The target is a bacterial cupin domain-containing protein: MTFEPCSRSDWHTHPLGQTLIVTSGCGLHQRWGGAIEEIRLGDVVTVGPDEKHWHGAAPTTAMTHIAIQEALDGRAVDWLEKVSDEQYEGERAAASADDE

The starting design is an 84-residue minibinder: SDSDEGVEVKVKEEDGRIEFRAEKVVPRNASVRELLEAIIALIRREKEVIRENPNYEARLVELDITIEKDSIELELTLTMKKKQ

Modelled complex:
Amino acid sequence: MTFEPCSRSDWHTHPLGQTLIVTSGCGLHQRWGGAIEEIRLGDVVTVGPDEKHWHGAAPTTAMTHIAIQEALDGRAVDWLEKVSDEQYEGERAAASADDE
Amino acid sequence: SDSDEGVEVKVKEEDGRIEFRAEKVVPRNASVRELLEAIIALIRREKEVIRENPNYEARLVELDITIEKDSIELELTLTMKKKQ
Repeated sequence: MTFEPCSRSDWHTHPLGQTLIVTSGCGLHQRWGGAIEEIRLGDVVTVGPDEKHWHGAAPTTAMTHIAIQEALDGRAVDWLEKVSDEQYEGERAAASADDE
Repeated sequence: SDSDEGVEVKVKEEDGRIEFRAEKVVPRNASVRELLEAIIALIRREKEVIRENPNYEARLVELDITIEKDSIELELTLTMKKKQ
């Protein structure tokens, strides 16, 4: 049975940026034009003003996180297109940080 | 029974998936205690929904904190999927 990706946001921007704090599990985050990055317990992700991105749970692992954003003149987010299944299943970032 | 203390709740169940949303708004100048109490109220509702649906497992929990001019909006979103 094919496992539907679920629990992911649309592509979007925040006029004053956004901070994500992962408090449990494993999620995914992708900036437009970049590779998909896994984010885990204790990771903090910051996105800048008007930076297009999405985030959600990994396919098989639940995620809990806090999202903090500030509104500019009553607008905190601009929702864009849906993240397609092909995009969600796209290339993951290499685990190059460890060199191990 | 009649006092969720300003927590607005929406629940949607469709195709083996439950989406739960609870919202609470506090003043921008709320004390730390008031903010924590609001967050705790949202978490209590989340835990109740999880407990009430033992055939479902949580897949995504998000606490959105949106800072507005005169208020802080708190929204807890829970997505659950039916266990296999």

The site centres on the target strand from M63 to E70. The binder's third strand, around positions 59 to 67, lies alongside it, paired through backbone hydrogen bonds. Nothing here is measured: every structure and every effect on binding is a model's prediction. Each design is compared with the parent sequence, meaning the best so far, and all swaps are in the binder.

Design 1 swaps K to R at position 81, in the fourth strand, where lysine rests against target F3. Predicted affinity is about the same, so the parent stays. Arginine keeps the positive charge but only grazes target P5.

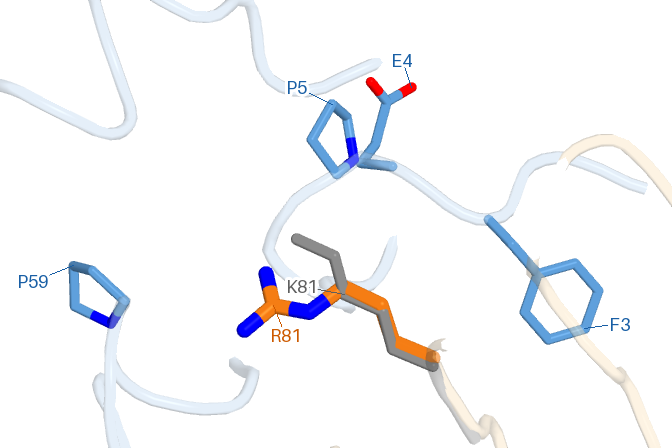
K to R at position 81 near target F3 and P5, with the old side chain gray, the new one orange and target residues blue. The close-ups each come from a single predicted structure, whose polar contacts are dashed; the text goes by what most predictions agree on, which may be fewer bonds.

Design 2 swaps I to N at position 67, which pairs with the backbone of target Q69 and A71 and touches E70. The predicted effect is neutral, and the swap is not kept. Asparagine preserves these contacts, suggesting that this end of the strand does not require a hydrophobic side chain.

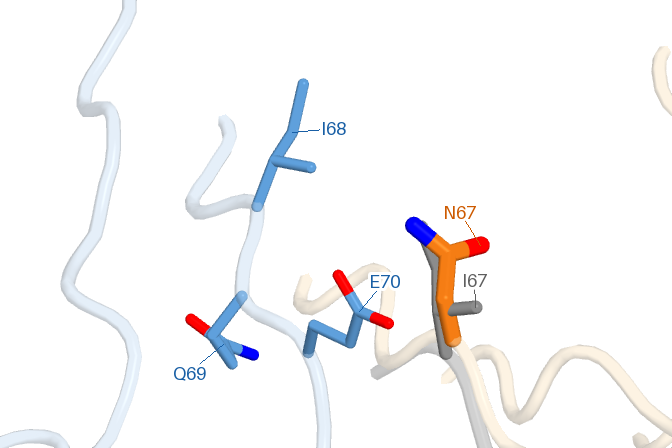
I to N at position 67, beside target I68, Q69 and E70.

Design 3 swaps T to F at position 79, a fourth-strand residue that brushes target S7. It is a better predicted binder and becomes the parent sequence. Phenylalanine makes no lasting target contact, though binder E62 gains a hydrogen bond to target H55. The benefit may be indirect, perhaps through the binder's own packing.

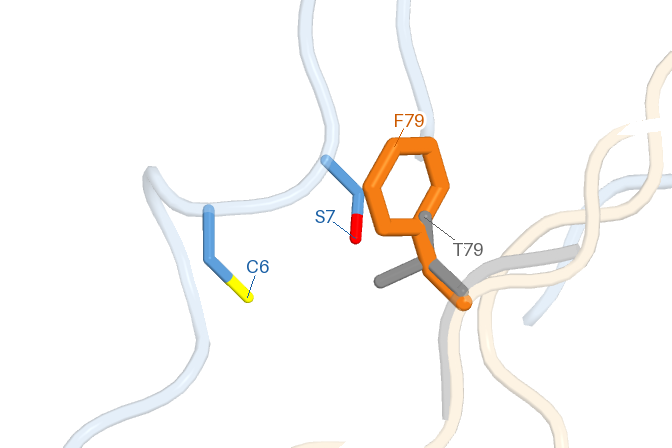
T to F at position 79, near target C6 and S7.

Design 4 swaps E to R at loop position 5, E to K at second-strand position 23 and K to R at position 81. None holds a contact with the target in this parent. Predicted affinity is higher, and all three carry forward. The new residues also lack steady contacts, and binder E62 loses its bond to target H55. The binder is more positively charged, but the contacts do not explain the gain.

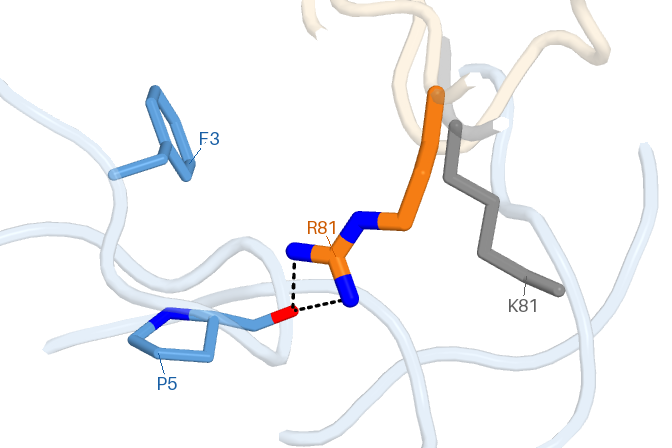
K to R at position 81, near target F3 and P5.

Design 5 swaps V to T at position 61, E to K at 62 and I to V at 67. V61 pairs with target M63 and H65 and touches T64, E62 hydrogen-bonds to target H65 and touches A67, and I67 lies against target E70. This is expected to be a much weaker binder and is dropped. The main pairing survives, but position 61 loses an additional backbone bond to H65, and K62 loses both the H65 bond and the A67 contact. Charge reversal beside the histidine is a plausible cause, though it is not isolated.

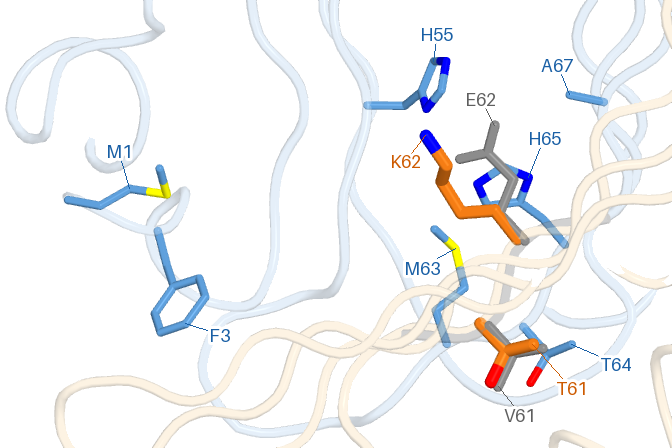
V to T at position 61 and E to K at 62, with target H55, T64, H65 and A67.

Design 6 swaps R to D at loop position 28, L to E at 63 and D to N at 64. The old residues respectively skim target E70, pack against I66 and hydrogen-bond to Q69. The predicted effect is negative, so the parent stands. D28 makes no steady contact, while E63 and N64 retain their partners, and binder I65 slips off target I66. A charge beside that hydrophobic residue may be unfavorable.

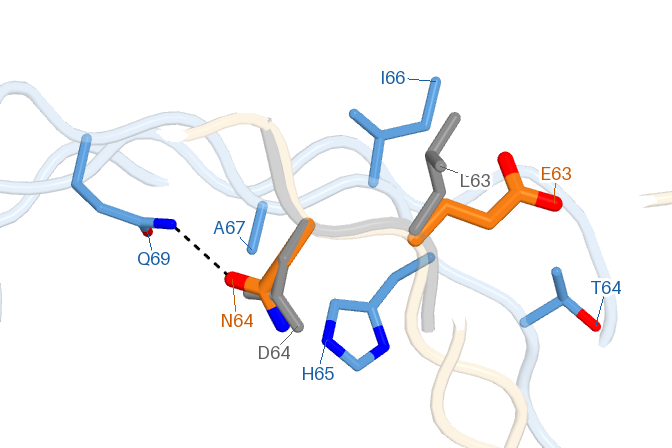
L to E at position 63 and D to N at 64, with target I66, A67 and Q69.

Design 7 swaps K to E at position 47, a helix residue with no steady target contact, and E to Y at loop position 68, which lightly touches target A71 and G74. It is expected to be a stronger binder and is the new parent. E47 makes no steady contact either, while Y68 settles against A71 and G74. A flat ring plausibly suits these small residues better than a carboxylate does, although either swap could contribute.

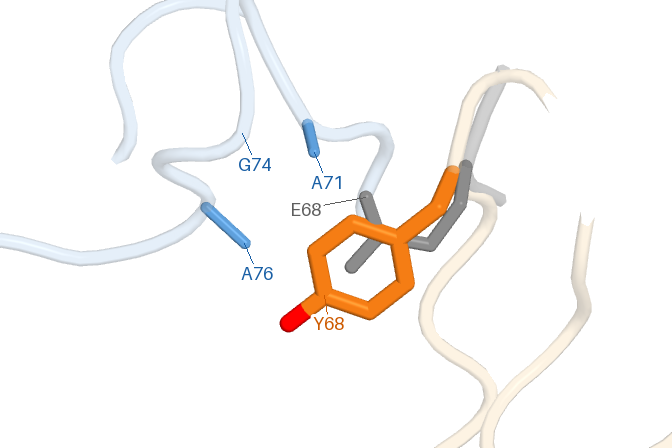
E to Y at position 68, with target A71, G74 and A76.

Design 8 swaps L to E at position 60, L to S at 63 and I to V at 65. L60 rests on target S7, M63 and H65, L63 pairs with target H65 and A67, and I65 packs against target I66 and I68. Predicted affinity is far lower, and the swaps are discarded. E60 only skims its neighbours, and V65 no longer reaches I66, though S63 touches it. Backbone pairing largely persists, so lost hydrophobic packing is the likely cost.

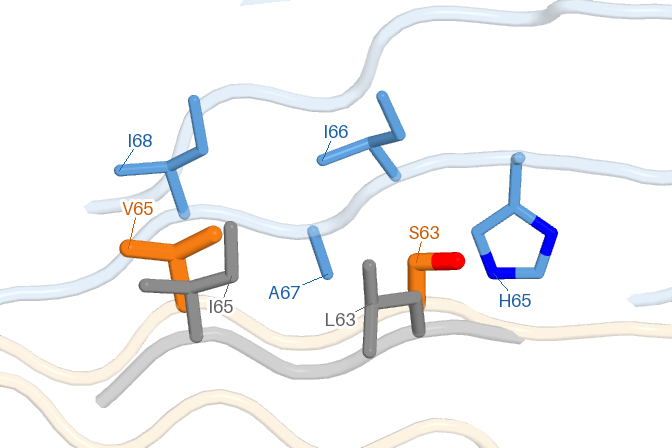
I to V at position 65 and L to S at 63, with target H65, I66 and I68.

Design 9 swaps E to Y at position 14, a first-strand residue without a steady target partner. Predicted affinity is essentially unchanged, and the parent is retained. The tyrosine finds no partner either, which probably explains the indifference.

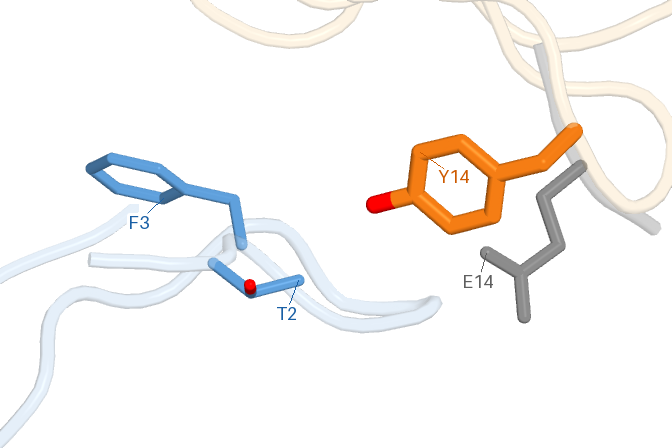
E to Y at position 14, near target T2 and F3.

Design 10 swaps R to S at position 59, E to Y at 62 and Y to H at 68. R59 hydrogen-bonds to the backbone of target A58 and P59 and touches T60, E62 engages target H65 and A67, and Y68 covers target A71 and G74. The result is a far poorer predicted binder and is set aside. S59 keeps only its backbone pairing with target M63, Y62 merely rests on H65, and H68 loses G74. Losses at both ends and the middle of the strand probably add up.

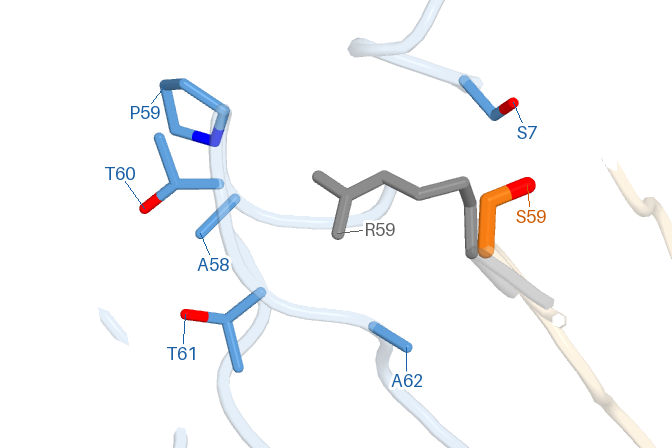
R to S at position 59, beside target A58, P59 and T60.

Design 11 swaps R to Y at position 17, R to I at 59 and R to Y at 81. Second-strand R17 touches target P5, R59 bonds to the target loop at A58 and P59, and R81 grazes target P59. The predicted effect is neutral, and none is kept. I59 gives up the loop bonds, while Y17 meets target C6 and Y81 meets E4 and C6. Either the new packing offsets the loss, or those bonds matter little.

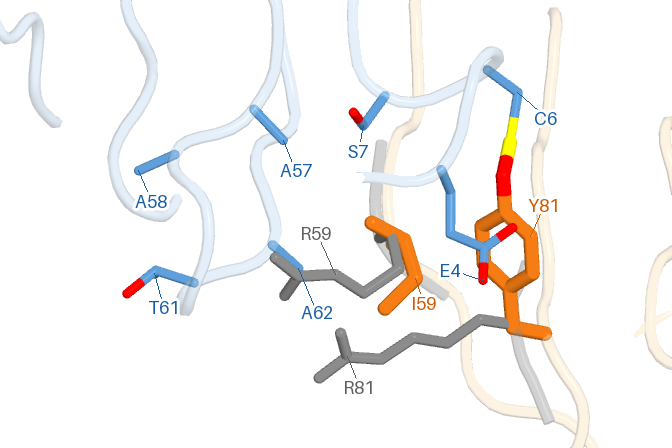
R to I at position 59 and R to Y at 81, with target E4, C6 and A58.

Design 12 swaps R to H at position 17, R to I at 59 and E to N at 62, whose old residues contact target P5, the loop around A58, and H65 and A67, respectively. Predicted affinity is lower, and the parent stays. H17 makes no steady contact, and I59 again lacks the loop bonds, now without new packing nearby. N62 still bonds to H65 but loses A67, so that bond alone seems insufficient to sustain the interface.

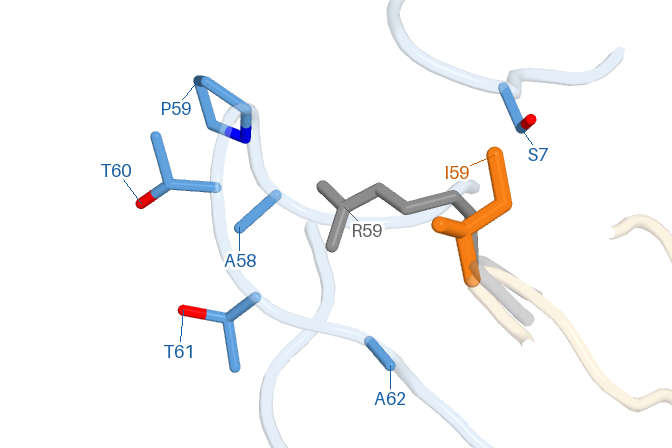
R to I at position 59, beside target A58, P59 and T60.

Design 13 swaps R to V at position 17, A to V at 58 and L to Q at 78. R17 touches target P5, A58 brushes target A62, and fourth-strand L78 has no steady target contact. The predicted effect is positive, and this becomes the parent. V17 packs against target C6, while the other two contact patterns are unchanged. A compact hydrophobic residue plausibly suits the cysteine, but the credit belongs to the group.

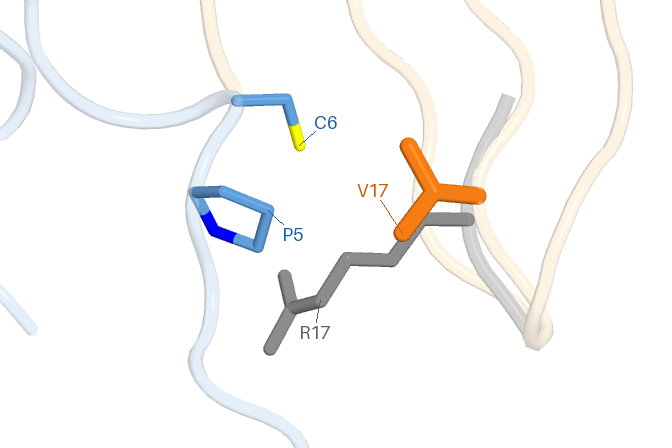
R to V at position 17, with target P5 and C6.

Design 14 swaps D to E at position 64, which hydrogen-bonds to target Q69, and Q to L at 78, which has no target partner. Predicted affinity holds level, so neither carries forward. E64 keeps the bond and adds packing on Q69, while binder T66 loses its own packing there. Either acid appears able to serve.

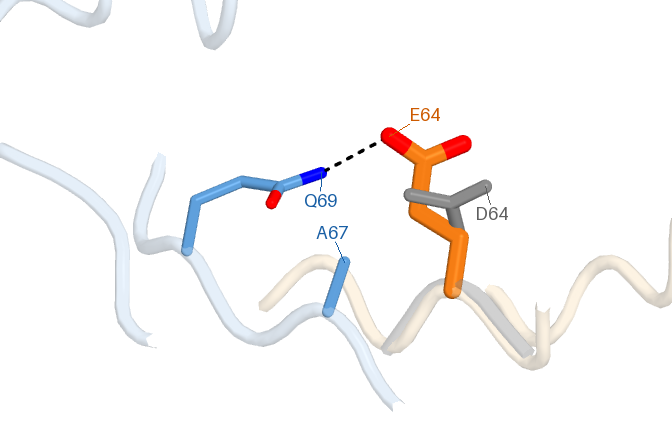
D to E at position 64, with target A67 and Q69.

Design 15 swaps E to T at position 62, L to N at 63 and T to Q at 66. E62 bonds to target H55 and H65, L63 packs on target I66, and T66 bonds to target Q69. It is a poorer predicted binder and is not adopted. All three new residues still touch the target, but the side-chain hydrogen bonds are gone, and N63 puts a polar group against I66. Either could contribute.

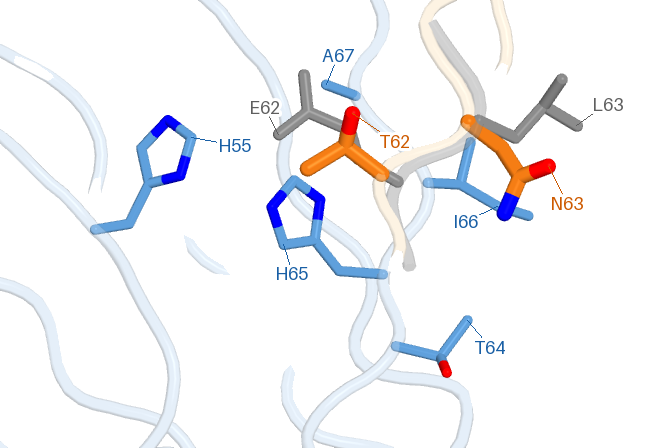
L to N at position 63 and E to T at 62, with target H55, H65 and I66.

Design 16 swaps D to N at position 15, a loop residue with no lasting target contact. Predicted affinity is much the same, and the parent remains. Asparagine also stays clear of the target, so this charge seems unimportant.

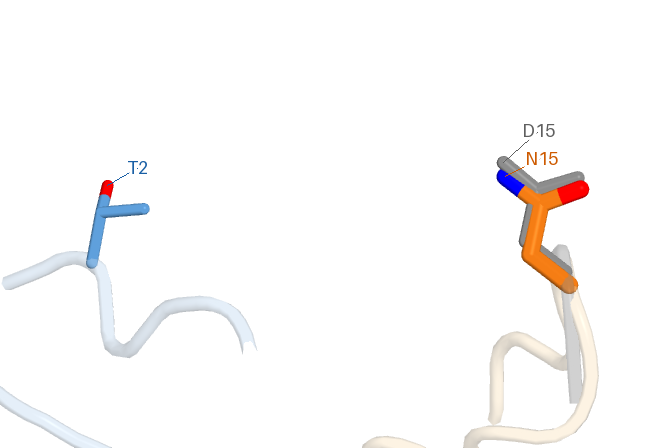
D to N at position 15, near target T2.

Design 17 swaps L to M at position 60, L to A at 63 and D to E at 64. L60 nestles among target S7, G56, M63 and H65, L63 touches target I66, and D64 bonds to target Q69. This is expected to be a weaker binder and is dropped. M60 trades S7 and M63 for A57, and binder A63 and I65 both lack contact with I66. Since E64 is tolerated in design 14, the leucine swaps are the likelier cause.

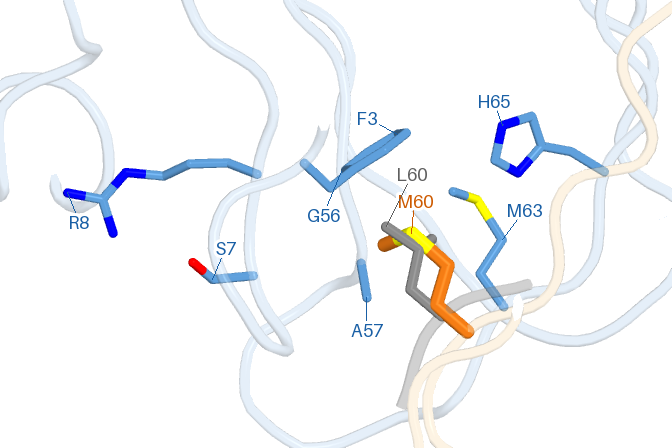
L to M at position 60, with target S7, G56, A57, M63 and H65.

The best overall is design 13, which also carries the swaps of designs 3, 4 and 7 and is a far better predicted binder than the start: SDSDRGVEVKVKEEDGVIEFRAKKVVPRNASVRELLEAIIALIRREEEVIRENPNYEVRLVELDITIYKDSIELELTQFMRKKQ

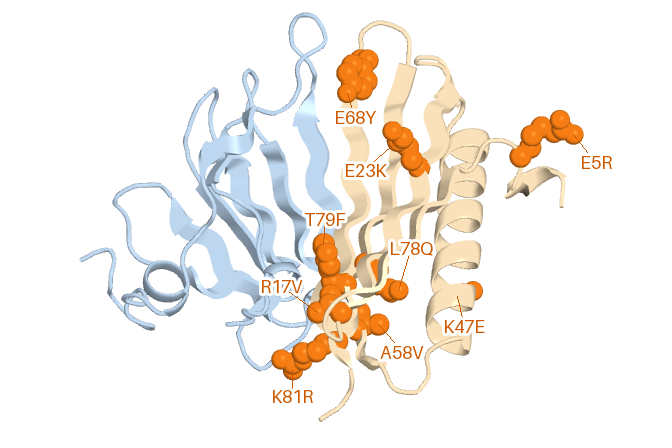
The final complex, with the target pale blue, the binder pale orange and side chains that differ from the start as orange spheres.

The predictions favor a binder strand paired with the target from M63 to A71, but pairing alone is not enough, since it largely survives in the poorer designs. They favor keeping hydrophobic L60, V61, L63 and I65 against the target surface around M63, T64, I66 and I68. They also favor glutamate at 62, by target H55 and H65, and hydrogen-bonding side chains at 64 and 66 for target Q69.

At the edges, the favored design places Y68 over target A71 and G74, and V17 and F79 against target C6. Its R59 bonds to the target loop backbone and, like R81, forms a salt bridge with target E4, though both arginines can be replaced when new packing accompanies the change. Position 67 tolerates a polar residue.

Avoid shrinking the strand's hydrophobic residues or making them polar, and avoid replacing E62. Every design that alters position 60, 62 or 63 has lower predicted affinity, although each carries several swaps, so the evidence is firmer for the strand as a whole than for any single residue.